# A nanobody interface with a Saccharopolyspora MarR family regulator

Target, a DNA-binding MarR family transcriptional regulator from Saccharopolyspora: MTGAAAEKRRAPDSSAETTPSPTDLLAQLTQVSRQADRHLESVLAEFGLHTWEYDVLAALRHDGEPYEMCPGTIGGRLGVSNSAMTNRITRLEKSGLVGRHLSPTNRRIVIIRLTDTGLDLVDRALSAHHEAARHVLDRIPAEDAASLGHLLGELGTALDAS

Starting binder, a nanobody (VHH) of 124 residues: QVQLVESGGGLVQAGDSLRVSCAGSGFNFGIVDMGWFRQAPGKEREFVASIRPSGNADYADSVRGRFTISRDNAESMMYLQMNSLKPEDTAVYYCAALKYFFDDLSKPYYYNYWGQGTQVTVSS

The predicted pose of the binder on its target:
Amino acid sequence: MTGAAAEKRRAPDSSAETTPSPTDLLAQLTQVSRQADRHLESVLAEFGLHTWEYDVLAALRHDGEPYEMCPGTIGGRLGVSNSAMTNRITRLEKSGLVGRHLSPTNRRIVIIRLTDTGLDLVDRALSAHHEAARHVLDRIPAEDAASLGHLLGELGTALDAS
Amino acid sequence: QVQLVESGGGLVQAGDSLRVSCAGSGFNFGIVDMGWFRQAPGKEREFVASIRPSGNADYADSVRGRFTISRDNAESMMYLQMNSLKPEDTAVYYCAALKYFFDDLSKPYYYNYWGQGTQVTVSS
Repeated sequence: MTGAAAEKRRAPDSSAETTPSPTDLLAQLTQVSRQADRHLESVLAEFGLHTWEYDVLAALRHDGEPYEMCPGTIGGRLGVSNSAMTNRITRLEKSGLVGRHLSPTNRRIVIIRLTDTGLDLVDRALSAHHEAARHVLDRIPAEDAASLGHLLGELGTALDAS
Repeated sequence: QVQLVESGGGLVQAGDSLRVSCAGSGFNFGIVDMGWFRQAPGKEREFVASIRPSGNADYADSVRGRFTISRDNAESMMYLQMNSLKPEDTAVYYCAALKYFFDDLSKPYYYNYWGQGTQVTVSS
């Protein structure tokens, strides 16, 4: 019994065999992330939105009423250069989705705010995105989804440290 | 290196006010969502308040109306003004910062960076 039990504990490391290698795990993460991006693009197409439009509108919406943010802050959160952000804002303004305003306390500061049209559009797109994501995650037990969120956070921190 | 350093904790009496501060460095402070969490002995870390880059804030129900979160992006500082303190507010208070974007900022597992904490003790 003792030798058989020790050999069974030392028999094939089934947990190691089920654990992906570090390179396979990061490659899988990359592939799944790209799959999620394509899924979002398909959802956004129903609203006539490109991802970059959605990203700007969602950042403003996420900030809460009155749904406004300085261009530098938007660009910083989205990882977009100041010149590219200016161009994107100009296009969104021409589409009637955002407006430019001067700060009431500092007229040198431009603030970007959702229009009523922009708010309605992004709210519908956000709702569709949340519903589409819910359908995917319904196939995953809630505790596993919570664990995944935690592990993604830890991985992000580890990548920052390297 | 990202660093968050809390200060301003102490011992106060019930009904008193106290302000705790968080100094951030090593990241672009002005573009991140941030929050305050607290942990009493033997309890899980719980959400207190969160704040967007714009200054828009959310609060746990237990502190709404008594606590005010604020930030000074130019000085890379976040604050928590705590008024009408109660013994149940006794805890270590932690400053935290998010790397990523989330709609619900109340979940501690979303936050990537944490301070070491500052003790707030409210005697009855």

Residues are numbered sequentially along each chain, so nanobody positions do not follow an antibody numbering scheme. All structures and effects on binding were computed predictions, and none was measured.

The site had two patches. One included the target's helical residues H62, D63, T73, G76 and R77, together with a loop at G64 and E65. In the starting design, the binder's CDR1 met target R77 through a salt bridge from D33 and a backbone hydrogen bond from I31, whose side chain lay against target T73, G76 and R77. Binder P53 and F101 also leaned on that arginine. In CDR2, R52 rested against target H62 and D63, S54 hydrogen-bonded to D63, and N56 bonded to the backbone of D63 and E65. Binder D103, in CDR3, touched target H62.

The other patch was helical and lay near the target's C-terminus. There, binder K99 formed a salt bridge and Y113 a hydrogen bond with target D160, while binder Y109 lay against target H150. Each variant was built on and compared with the working design, meaning the best design up to that point.

## CDR1 and CDR2 along target residues 62 to 77

P53Y, in CDR2, was predicted to be unfavorable for binding. The proline had rested on target R77, whereas the tyrosine reached target D63, M69 and T73 and hydrogen-bonded to the backbone of E68. Binder F101 also picked up target A59, and binder N112 made a backbone hydrogen bond to target T157. However, binder I31 stopped packing against R77. Weaker packing around that arginine, or the loss of proline's rigidity, may have outweighed the additions.

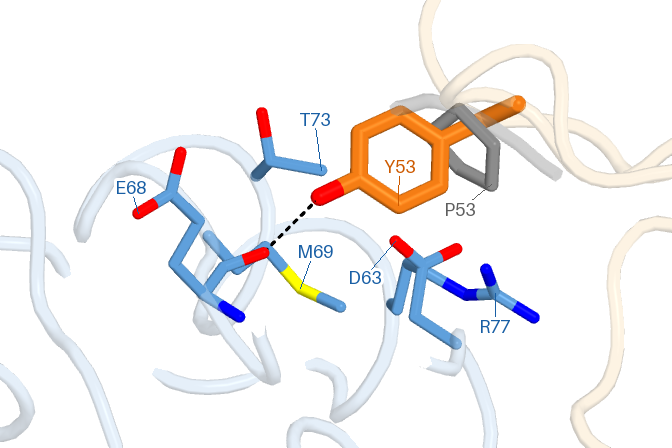
P53Y with target D63, E68, M69, T73 and R77, showing the old side chain in gray, the new one in orange and target residues in blue. Throughout, dashed lines are the polar contacts of just the one model drawn; the text goes by what most predictions agree on, which may be fewer bonds.

For G30S, in CDR1, there was essentially no predicted change in binding. Glycine and serine both only grazed target T73, so the added hydroxyl appeared to find no useful partner. The glycine was retained.

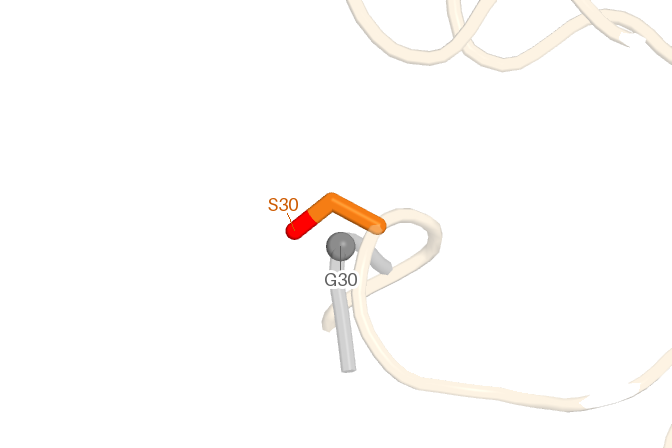
G30S, with no target residue near enough to be drawn.

The R52H variant was predicted to associate with the target less readily than the working design. Histidine kept this CDR2 position against target H62 and D63 and removed a positive charge from the vicinity of target R77. Binder D33 also gained a hydrogen bond to H62, and binder F101 reached target A59 and L78. These apparently helpful changes did not explain the decline.

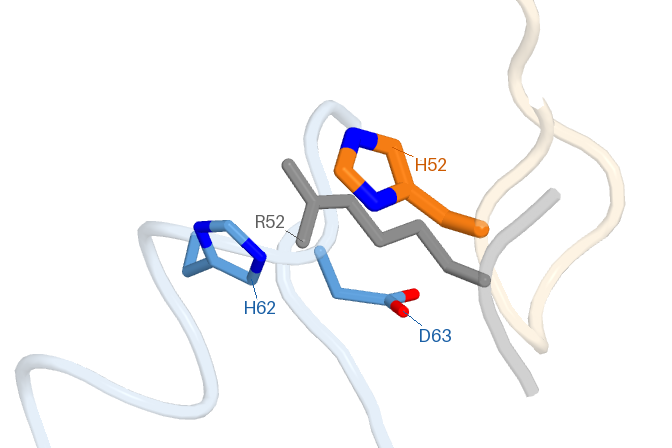
R52H beside target H62 and D63.

N56L loosened the binder's modelled hold on the target. The asparagine's hydrogen bonds to the backbone of target D63 and E65 gave way to simple packing against D63, and binder R52 lost its own contact with D63. A leucine side chain has no polar group to offer an exposed backbone, which probably accounted for the cost.

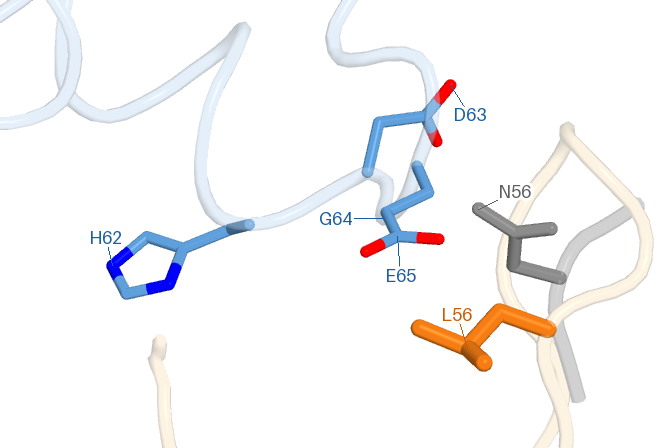
N56L with target H62, D63, G64 and E65.

With N56V in place, predicted binding fell. Valine sat against target G64 without the asparagine's hydrogen bonds, and binder I31 lost its packing against target R77. Two hydrophobic side chains of different size had now fared poorly here, suggesting that the polar amide was what suited this loop. The starting sequence remained the working design.

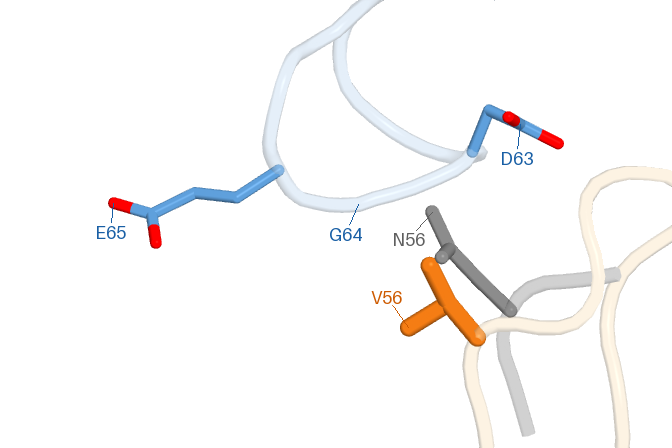
N56V with target D63, G64 and E65.

## CDR3 and the surface around target A59 and H62

The CDR3 mutations F101L, D103Q and L105Y were together predicted to be favorable for binding. L101 kept the phenylalanine's contact with target R77 and added target A59. Q103 only brushed target H62, where the aspartate had packed, and position 105 had no consistent target contact before or after. Binder D33 gained a hydrogen bond to H62. Removing a negative charge near an acidic stretch of the target may have helped, but no single mutation could be credited. All three entered the working design.

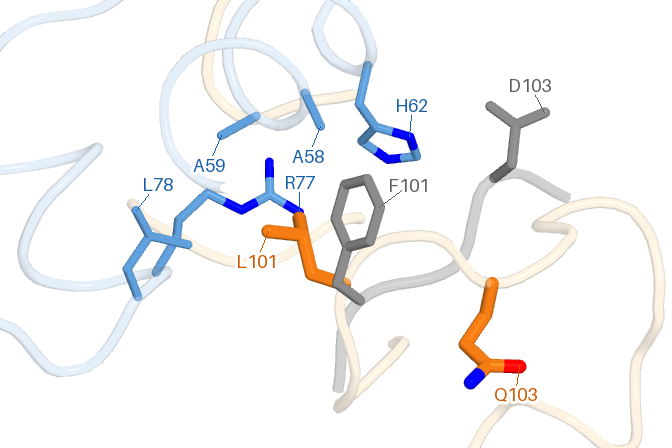
F101L and D103Q with target A58, A59, H62, R77 and L78.

For S54L, L101F and N112H together, the computed change in binding was a large decrease. In CDR2, L54 traded the serine's hydrogen bond to target D63 for packing against D63 and E68. The restored F101 touched target A59, R77 and L78. H112 lay against target G153 and bonded to its backbone, where the asparagine had only skimmed G153 and T157, and binder R52 gained contact with target H62. Replacing a hydroxyl with a hydrophobic group beside two carboxylates was a plausible cause, although the mutations were not separated. None was kept.

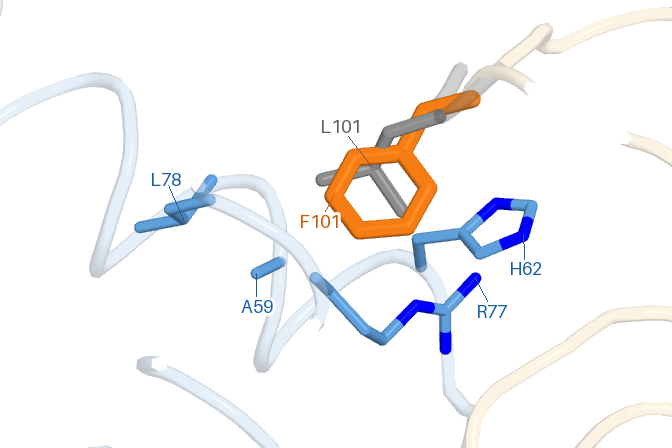
L101F with target A59, H62, R77 and L78.

## The binder residues around target R77 and D63

The D33T variant was expected to bind less readily than the working design. In CDR1, the aspartate had both hydrogen-bonded to target H62 and formed a salt bridge with target R77. Threonine offered only a hydrogen bond to R77, and closer contact between binder Q103 and H62 did not make up the difference. A neutral hydroxyl seemed a poor substitute for a carboxylate serving both partners.

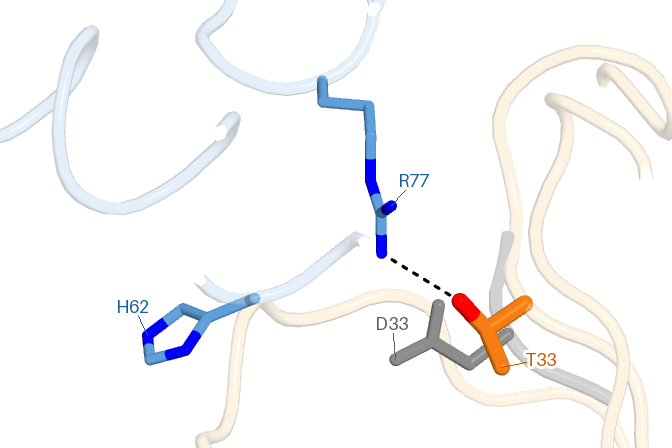
D33T with target H62 and R77.

D33Y made the binder's predicted hold much looser. The tyrosine lay against target H62 and R77 and bonded to the backbone of H62, as binder R52 now did too. The salt bridge was gone, however, and binder L101 lost target A59. Both replacements at position 33 pointed to a need for negative charge, and the bulky ring may have added a further penalty.

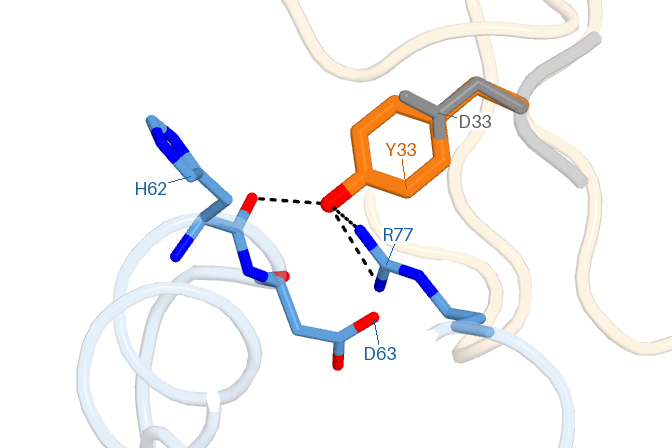
D33Y with target H62, D63 and R77.

With I31R in CDR1, modelled binding stayed about level. Isoleucine had covered target T73, G76 and R77 and made a backbone hydrogen bond to R77, while arginine retained only G76. Elsewhere, binder N56 settled against target D63, and binder F102 replaced L101 against target A59. These adjustments may have offset the losses, or the isoleucine's contacts may have mattered less than their extent suggested. I31 stayed in the working design.

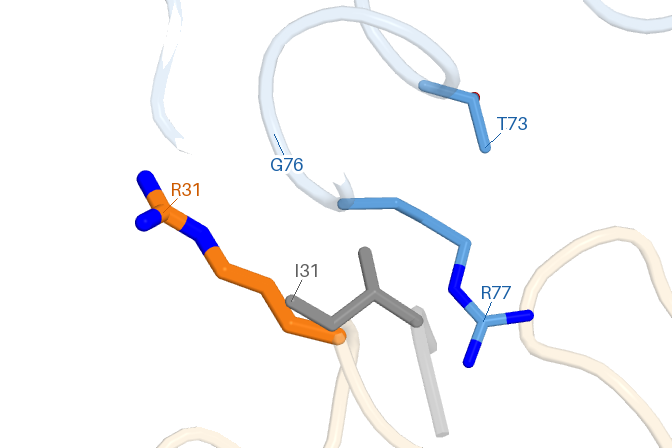
I31R with target T73, G76 and R77.

R52S was predicted to be roughly neutral for binding. The arginine had rested on target D63, and serine kept that contact while adding a hydrogen bond to it. Binder S54 also gained a hydrogen bond to the backbone of target E68. Neither length nor positive charge therefore seemed essential at position 52, perhaps because the new polar contacts compensated. The mutation was not carried forward.

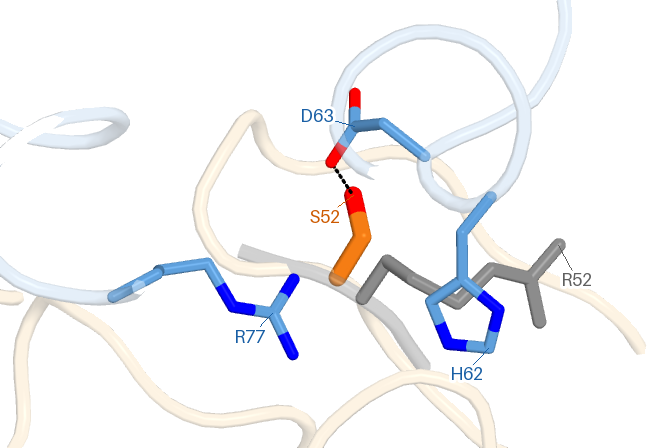
R52S with target H62, D63 and R77.

For R52Y, the predicted change in binding was a steep decrease. The binder could not be placed on the target with confidence, so there were no reliable contacts to compare with the arginine's packing against target D63. Since histidine had also done poorly and serine had been tolerated, one reading was that this position accommodated a flexible or small side chain better than a rigid ring.

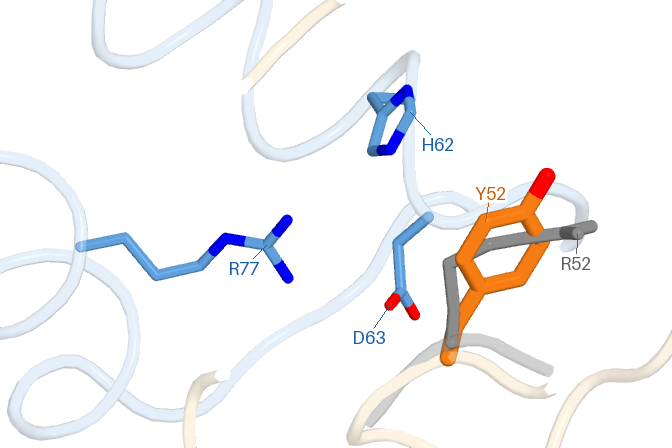
R52Y with target H62, D63 and R77.

## CDR3 along the target's C-terminal helix

Y100W left the binder's modelled hold neither appreciably tighter nor looser. Tryptophan lay against target G156, which the tyrosine had scarcely reached, and binder R52 gained contact with target H62. A glycine in a helix leaves a flat surface that a ring can cover, but covering this one brought no clear benefit. Y100 was retained.

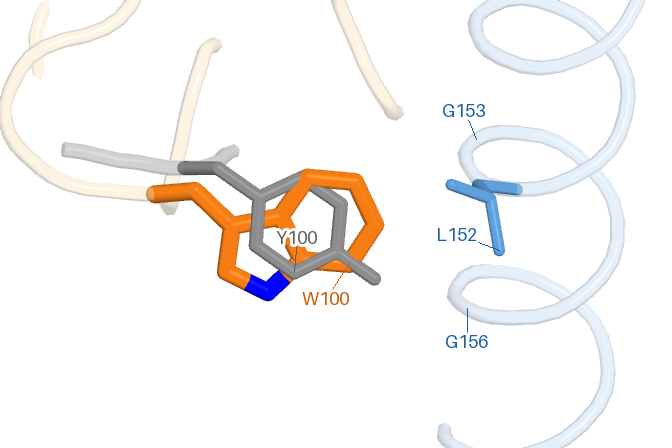
Y100W with target L152, G153 and G156.

With N112L in place, predicted binding held roughly steady. The asparagine had only skimmed target G153 and T157, whereas leucine sat against G153, and binder R52 again picked up target H62. As at position 100, extra nonpolar contact with this helix seemed to count for little, and the mutation was not kept.

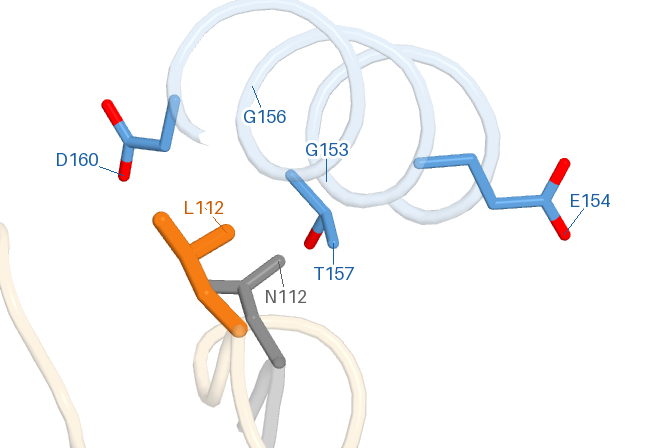
N112L with target G153, E154, G156, T157 and D160.

## CDR3 and CDR1 beside target H62 and R77

The L98K variant was predicted to associate with the target more readily than the working design. Leucine at this CDR3 position had made no consistent target contact, and lysine came only into glancing contact with target H62. Binder L101 meanwhile lost target A59. The contacts did not explain the gain, though longer-range attraction to acidic target residues or a shift in the loop might have contributed. K98 joined the working design.

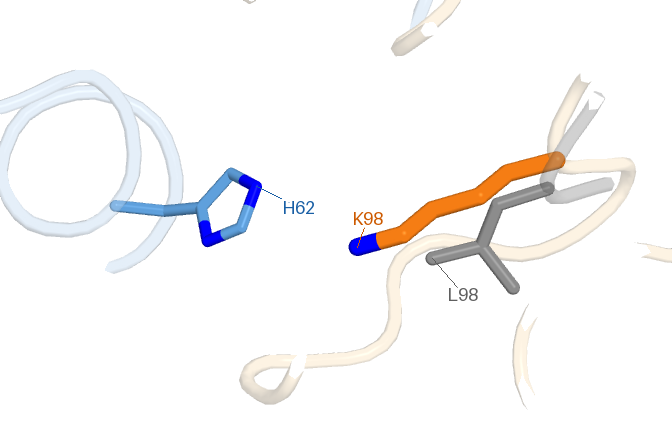
L98K near target H62.

L101E was computed to be about neutral for binding. Glutamate preserved the leucine's packing against target R77 and added a salt bridge to it. That arginine already had a partner in binder D33, and a further ion pair may have done no more than repay the cost of removing water from the carboxylate. The leucine stayed.

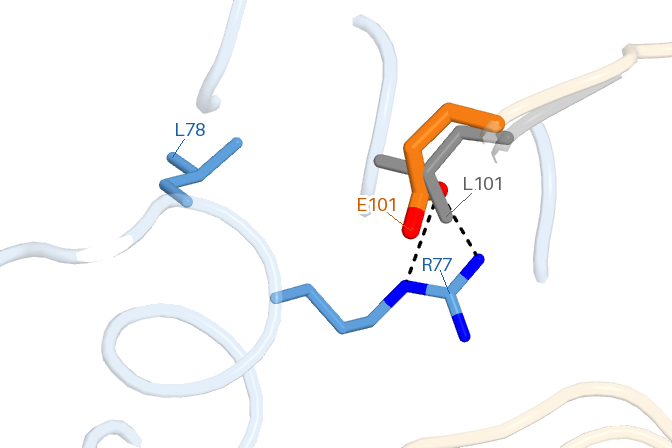
L101E with target R77 and L78.

For V32K, in CDR1, the predicted change in binding was an increase. Valine and lysine alike made only marginal contact with target R77, and the new contact arose elsewhere, between binder P53 and target T73. The lysine's own contacts gave no explanation, so it may have acted indirectly, through loop positioning or overall charge. The mutation was carried forward.

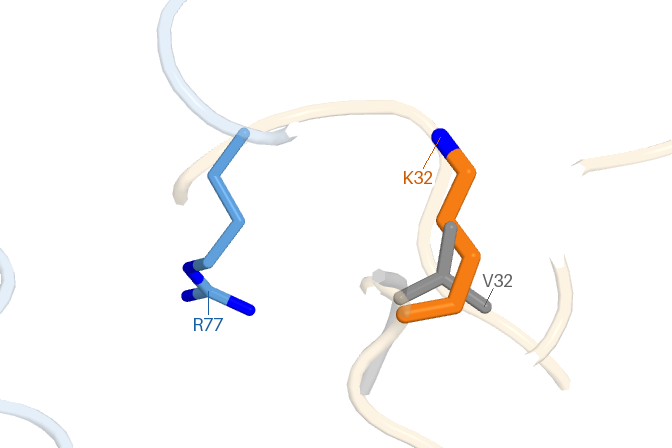
V32K near target R77.

## The interface as a whole

The best design overall carried V32K, L98K, F101L, D103Q and L105Y: QVQLVESGGGLVQAGDSLRVSCAGSGFNFGIKDMGWFRQAPGKEREFVASIRPSGNADYADSVRGRFTISRDNAESMMYLQMNSLKPEDTAVYYCAAKKYLFQDYSKPYYYNYWGQGTQVTVSS

It was predicted to bind far better than the starting design, and its interface was modelled with confidence. Binder I31, D33, S54 and N56 kept their original interactions, with D33 also bonding to target H62. Binder R52 lay against target H62 and D63 and hydrogen-bonded to their backbone, while binder P53 rested on target T73 and binder L101 on target R77. At the C-terminal helix, binder K99 paired with target D160 and bonded to the backbone of G156, and binder Y109 touched target G149.

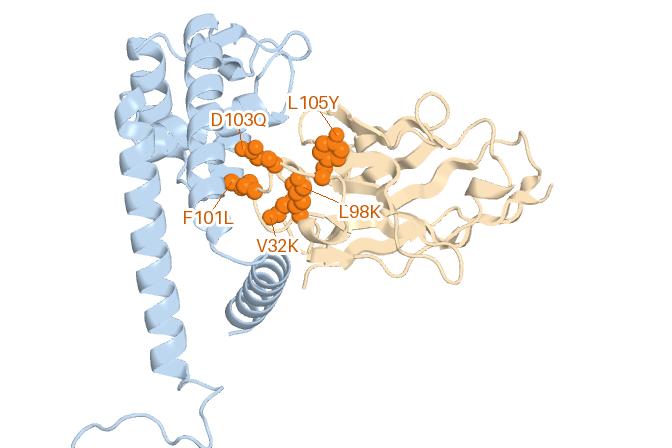
The whole final complex, with the target in pale blue, the binder in pale orange and the side chains that differ from the start as orange spheres.

Against this target, the predictions favored a binder with well-matched polar groups facing target H62, D63, E65 and R77. That meant aspartate at binder position 33, asparagine at 56, arginine or serine at 52, and proline at 53. Serine at 54 probably belonged in this group, though it was replaced only in combination. Position 101 accepted leucine or glutamate against target R77, and position 31 accepted isoleucine or arginine. Binder K99 and Y109 contacted the second patch but were never varied. The predictions also favored lysines at the fringe positions 32 and 98, and L101, Q103 and Y105 as a set.

Added packing from positions 100 and 112 earned little. The changes to avoid, according to the predictions, were aromatic rings at 33, 52 or 53, loss of the negative charge at 33, and hydrophobic side chains in place of the hydrogen-bonding groups at 56 and possibly 54, even where they made new contacts with the target.